# Mutating a minibinder against phosphohistidine phosphatase SixA

The site on SixA sets a cluster of arginines and histidines beside loops rich in proline and other nonpolar residues. A binder has to cover both kinds of surface while paying for the water it strips from charged groups.

Target sequence: MKVCIMRHGEAGFSASSDSSRYLTPLGIRQAIQAGQWLKQQNFQFDIGLVSPYLRAQQTLAELSSQVSVSTVETDKLLVPGGNPEYIANLLSTFPSQGFEQVIIVSHLPLVGYLVNELCPDISPPMFPTASIACIELTSTIGKLEWFHQAE

Starting binder, 93 residues: GRRIRYRGVEFPAEEVERLIEREEREFPTIPARLDYLIDLADLGVRRLDARTLALAMLVAERVMERAGAPPSLEAYVTNQLDDLQERYERRAQ

Predicted structure:
């Protein structure tokens, strides 16, 4: 199963709360370009898991204009303080449901910790906005296959 | 008022404390507070605004010290902020 872990695109600071901060024009371009990149890599995602925060929701929405995401599920635990073990456990149930390609859109530090959780030999990588780590997850062991940075 | 010097920039101590207090009020968890400050540092880099970058880094340090952030979280956040400082220096040349 392929798992793409993505940090949300660039977000502004003019909103009334953190959870309602929304993408800047650059953040929108980052998400679109990330989707174009994923399409070029021949992705067709069975499921997208996304943080309830507006900037993550918008990132997945813009990305999905470029690459297929068959269903989207908002998960309240994909917030910055989320538990990487919970997400890894959730992912372990996906092969039996027929999910082969998964995109996750979340925040720091969780995205970095999730890479380390799935690939214990890899220290949590730095994630610029809209960057993507692609992991091949076989049974209980993940291998980081590539890391894509937005400009 | 007392002043704090950080990375060649001076701040009124009250400005730093107000931001810390605002962060404590609006963000219930240490990771959420640090995620916000990394985003603010990134804004400083994009605008070539050394003061905003320094303020975000200073407040992140104080938040981690005050809350007793786990060493792994502190190391990870510090690495993210150091990368942003390096990007700033390259873009400011």
């Amino acid at each position: 199963m392929k798992v793409c872990i993505m940090r949300h695109g660039e977000a502004g600071f003019s909103a009334s709360s953190d959870s309602s901060r929304y993408l800047t024009p650059l953040g929108i371009r980052q998400a679109i370009q990330a989707g174009q990149w994923l399409k070029q890599q021949n992705f067709q995602f069975d499921i997208g898991l996304v943080s309830p925060y507006l900037r993550a929701q918008q990132t997945l929405a813009e990305l999905s204009s470029q690459v297929s995401v068959s269903t989207v599920e908002t998960d309240k635990l994909l917030v910055p303080g989320g538990n990487p073990e919970y997400i890894a456990n959730l992912l372990s149930t996906f092969p039996s449901q027929g999910f082969e390609q998964v995109i996750i859109v979340s925040h720091l530090p969780l995205v970095g910790y999730l890479v380390n959780e799935l690939c214990p030999d890899i220290s949590p990588p730095m994630f610029p906005t809209a960057s993507i780590a692609c992991i091949e997850l076989t049974s209980t062991i993940g291998k980081l296959e590539w890391f894509h940075q937005a400009e | 008022g007392r002043r704090i010097r950080y990375r060649g920039v001076e701040f009124p101590a009250e400005e730093v404390e107000r931001l810390i207090e605002r962060e404590e009020r609006e963000f219930p968890t240490i990771p959420a507070r640090l995620d916000y400050l990394i985003d603010l540092a990134d804004l400083g880099v994009r605008r070539l605004d050394a003061r905003t970058l320094a303020l975000a880094m200073l407040v992140a340090e104080r938040v981690m010290e005050r809350a007793g952030a786990p060493p792994s979280l502190e190391a990870y956040v510090t690495n993210q902020l150091d990368d942003l400082q390096e990007r700033y220096e390259r873009r400011a040349q």

None of these binders has been made or tested, and all structures and binding effects are predictions.

## Round 1: L73→F

Binder L73, in helix 4, rests against target P109. The predicted effect of L73→F is a probable impairment, so the starting design remains the current lead. Phenylalanine keeps that contact and also reaches target Y113, which suggests that fit matters more here than added surface.

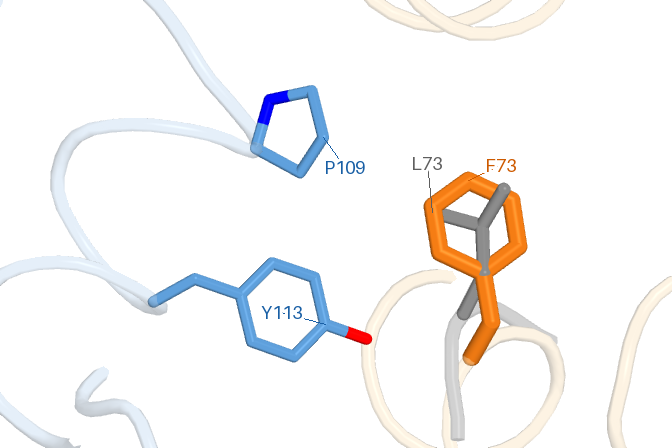
L73→F, with the old side chain in gray, the new one in orange, and target P109 and Y113 in blue. In every panel, a dashed line is a polar contact in that particular model; only those that persist from model to model count as bonds in the text.

## Round 2: D39→S

Binder D39, in helix 2, forms salt bridges with target R7 and R21 and touches F13. Judged against the current lead, D39→S confers diminished predicted binding and is dropped. Serine hydrogen-bonds to target R7 and still meets F13, but both salt bridges are gone. A neutral hydroxyl is probably a poor substitute for a carboxylate among arginines.

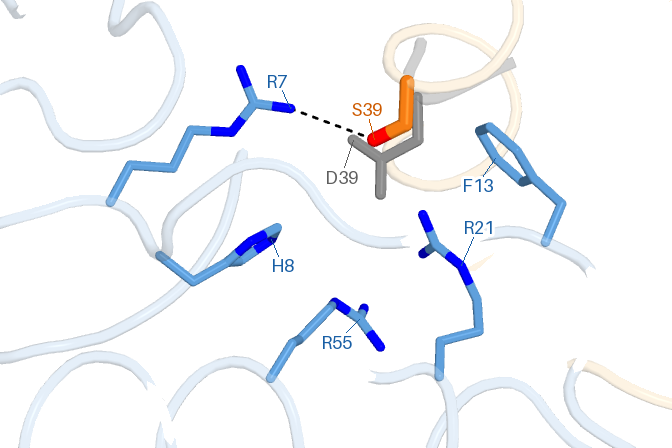
D39→S among target R7, F13, R21 and R55.

## Round 3: S72→E

Binder S72, in helix 4, only grazes target Y113. Given S72→E, predicted binding drops, and serine stays. Glutamate engages that tyrosine no better, while the binder shifts and its R46 stops packing against target E10. The local contacts do not explain the shift.

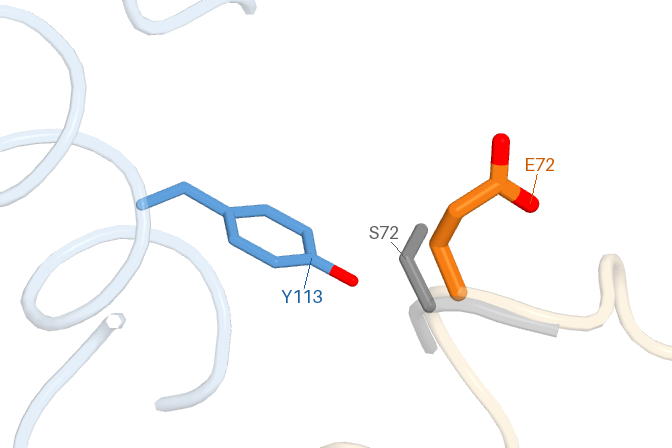
S72→E beside target Y113.

## Round 4: N79→R

Binder N79, in helix 4, makes marginal contact with target M126. From what the model says, N79→R likely enhances binding, and it joins the current lead. Arginine lies against the methionine, plausibly using its long aliphatic stem. Binder D42 also gains a salt bridge with target R7, and binder Y76 reaches target G112, so the benefit may be partly indirect.

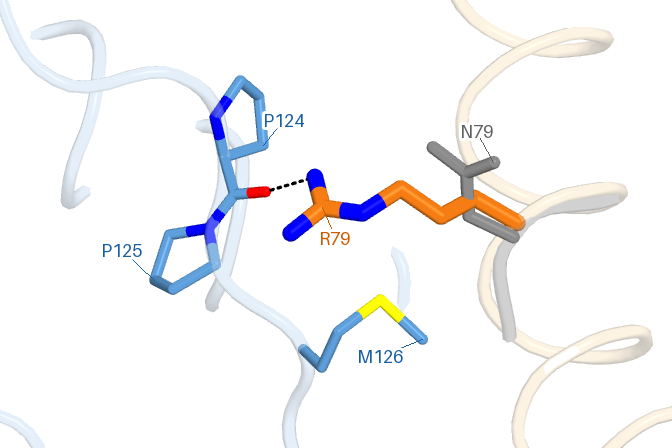
N79→R near target P124, P125 and M126.

## Round 5: L73→M

Binder L73 still sits against target P109. L73→M is computed as a probable impairment and is set aside. The flexible methionine leaves the proline for target Y113. Together with round 1, this suggests that leucine's compact shape suits the proline surface.

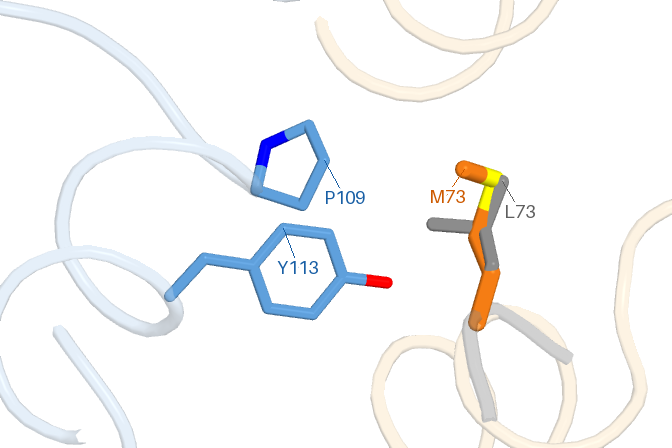
L73→M with target P109 and Y113.

## Round 6: Y76→M

Binder Y76, in helix 4, contacts target L108, P109, G112, P124 and P125, and hydrogen-bonds to the P125 backbone. Against the current lead, Y76→M confers greatly diminished predicted binding and is rejected. Methionine picks up target Y113 but loses L108 and P125, including the hydrogen bond, and the salt bridges of binder helix 2 rearrange. Nonpolar bulk alone seems insufficient here.

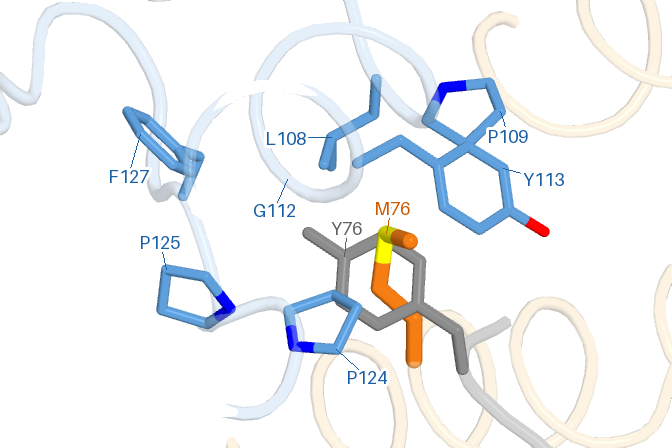
Y76→M among target L108, P109, G112, Y113, P124 and P125.

## Round 7: D35→L

Binder D35, in helix 2, pairs with target R55 and touches P80, though it lies near the like charge of target D18. Given D35→L, modelled binding drops steeply, so aspartate stays. The variant cannot be placed reliably on the target, leaving its contacts unknown. Removing the arginine's charge partner is a plausible cause.

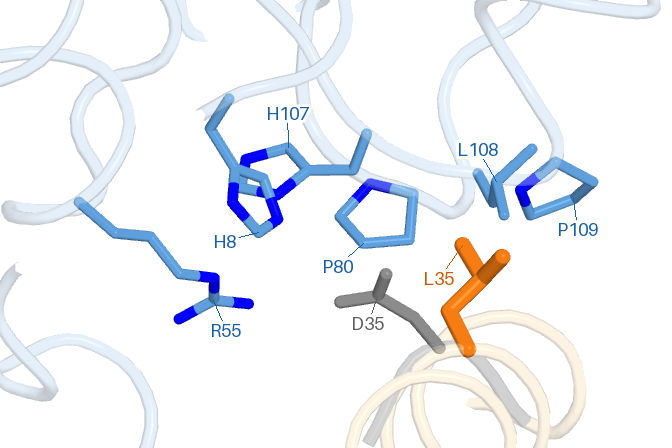
D35→L, laid onto the earlier design's pose, near target R55, P80 and H107.

## Round 8: Y36→A

Binder Y36, in helix 2, leans on target F13 and R21. The model indicates that Y36→A likely enhances binding, and the mutation is carried forward. Alanine merely brushes target F13, D18 and R21, but binder D35 gains a hydrogen bond to target H107 and binder L43 meets target E10. Removing the ring may let the helix settle better.

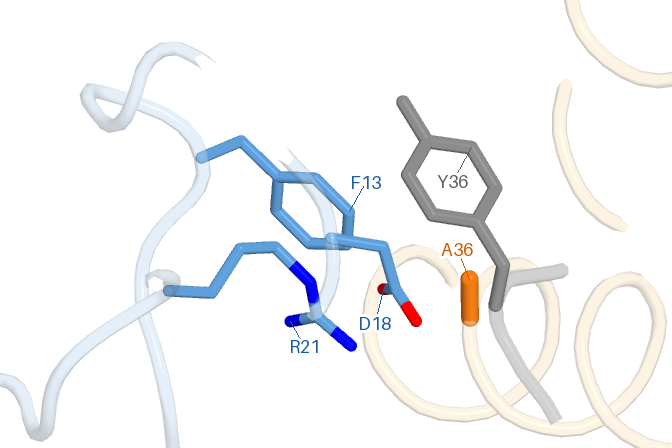
Y36→A beside target F13, D18 and R21.

## Round 9: A36→Y/L73→V

Binder A36 skims target F13, D18 and R21, while binder L73 covers target P109. The prediction for A36→Y/L73→V is a probable large impairment, and neither mutation is kept. Tyrosine regains its earlier packing, and the contacts added in round 8 vanish. The shorter valine loses the proline and hardly reaches target Y113. Both mutations may contribute, in unknown shares.

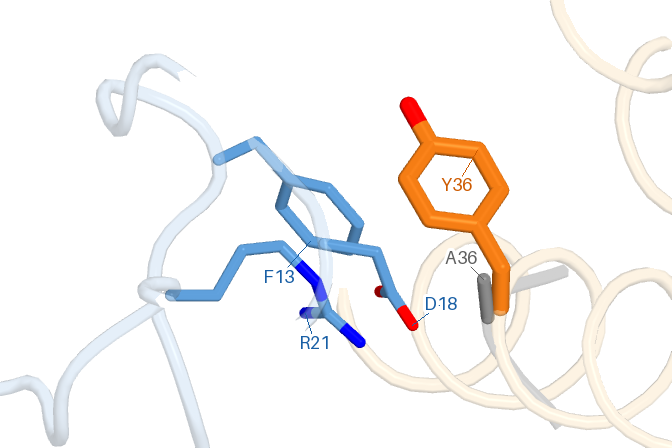
A36→Y with target F13, D18 and R21.

## Round 10: Y76→F

Binder Y76 spans the target's proline-rich patch and bonds to the backbone of target P125. Judged against the current lead, Y76→F confers much weaker computed binding, so tyrosine remains. Phenylalanine retains target L108, P109, P124 and P125 but loses G112 and the hydrogen bond, and binder D35 loses its bond to target H107. Since only the hydroxyl is removed, its bond to the backbone probably anchors this residue, consistent with round 6.

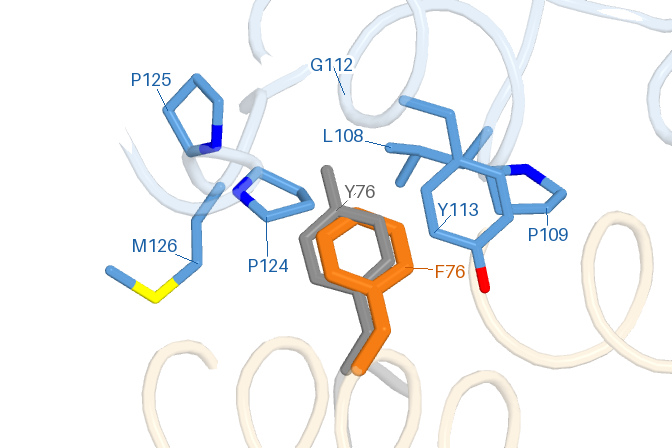
Y76→F among target L108, P109, G112, P124 and P125.

## Round 11: R46→S

Binder R46, in helix 2, lies against target E10 and L26, forming a salt bridge with the glutamate. Given R46→S, predicted binding rises, and serine enters the current lead. It hydrogen-bonds to target E10, while binder D42 gains target T129 and binder D35 loses its bond to target H107. The contacts do not clearly explain the gain, though a short side chain may cost less to immobilize.

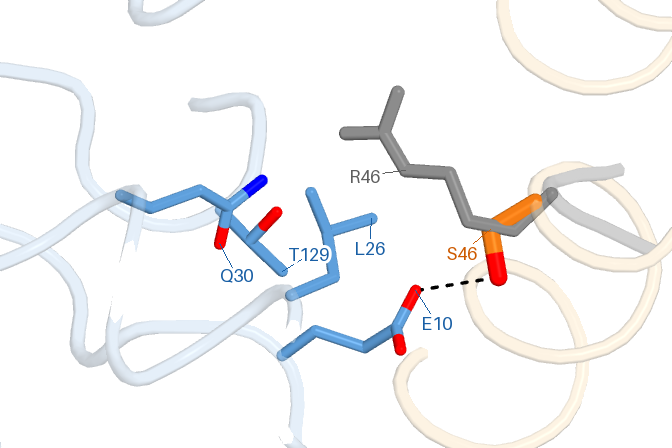
R46→S near target E10, L26 and T129.

## Round 12: D42→L/L73→I

Binder D42, in helix 2, pairs with target R7 and touches T129, and binder L73 contacts target P109. According to the model, D42→L/L73→I likely diminishes binding sharply, and the pair is discarded. The new leucine meets target E10 and T129 but cannot form the salt bridge. Isoleucine leaves the proline for target Y113, adding a hydrogen bond through its own backbone. Either lost interaction could be responsible.

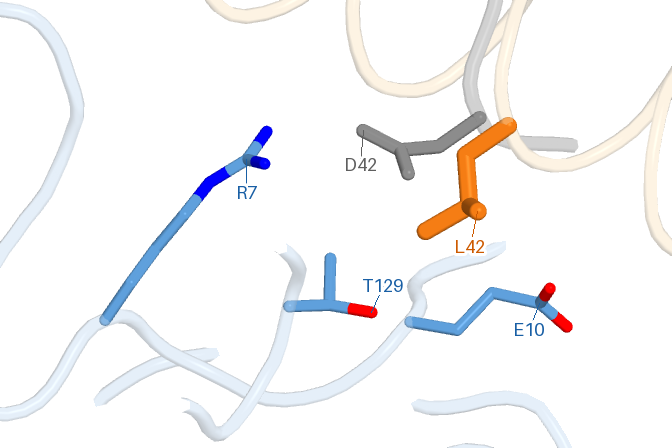
D42→L beside target R7, E10 and T129.

## Round 13: D35→I

Binder D35 now bridges to target R55 and touches P80 and H107. D35→I is modelled as a probable severe impairment and is not retained. Isoleucine contacts target L108 and P109 instead, and binder P31 loses its hold on target P80, G81 and P109. With round 7, this points to a need for the carboxylate that hydrophobic packing cannot meet.

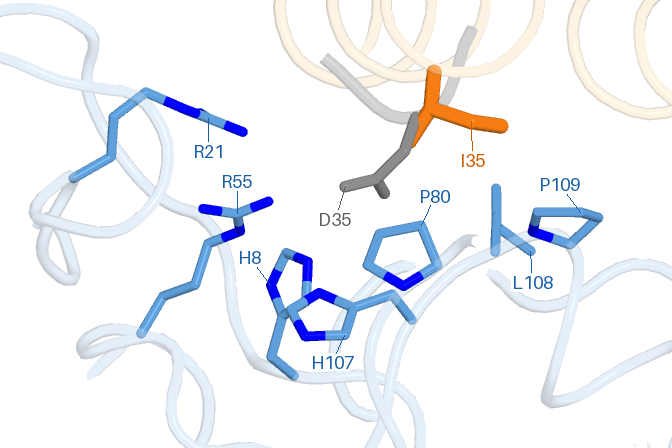
D35→I among target R55, P80, H107, L108 and P109.

## Round 14: E23→V/F27→A

Binder E23, in helix 1, has no persistent target contact, and F27, in the following loop, rests on target D18. Against the current lead, E23→V/F27→A confers improved predicted binding, and both are kept. Alanine still meets target D18, while valine only grazes target F13. That ring trades its contact with binder D39 for binder L19 and R22, with R22 also bonding to its backbone. The pair may let helix 1 approach more closely, but neither mutation can be credited alone.

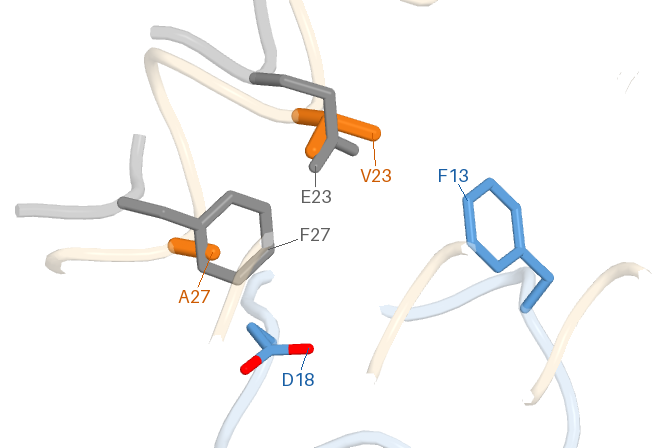
E23→V/F27→A with target F13 and D18.

## Round 15: Q80→H

Binder Q80, in helix 4, contacts target L108 and M126 and hydrogen-bonds to the F127 backbone. Given Q80→H, predicted binding stays about level, and glutamine is retained. Histidine makes the same contacts, probably because its ring can donate a hydrogen bond much as the amide does.

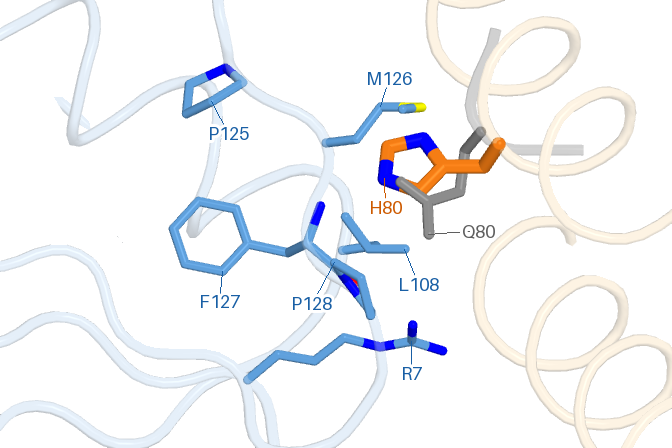
Q80→H near target L108, M126 and F127.

## The final design and what SixA wants

The best design overall carries E23→V/F27→A/Y36→A/R46→S/N79→R. It is predicted to bind far better than the start, with a confidently modelled interface.

Final binder: GRRIRYRGVEFPAEEVERLIERVEREAPTIPARLDALIDLADLGVSRLDARTLALAMLVAERVMERAGAPPSLEAYVTRQLDDLQERYERRAQ

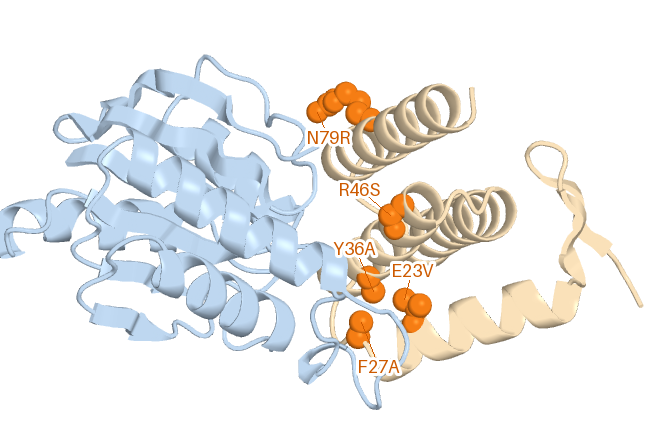
The final complex, with the target in pale blue, the binder in pale orange and the side chains that differ from the start as orange spheres.

The predictions favor an acidic face on binder helix 2. Binder D35 pairs with target R55, and binder D39 with target R7, R21 and R55. Binder D42 also meets target R7, although its contribution is never isolated. On helix 4, they favor tyrosine at 76 for both ring and hydroxyl, leucine at 73 against target P109, and glutamine or histidine at 80 to bond with the target backbone.

Around this core, they favor small side chains at binder positions 36 and 46, and valine at 23 together with alanine at 27. Arginine is preferred to asparagine at 79, though its packing against target M126 does not persist in the final model. The changes they disfavor are neutralizing binder D35 or D39, removing the hydroxyl at 76, placing larger or longer side chains at 73, and introducing glutamate at 72.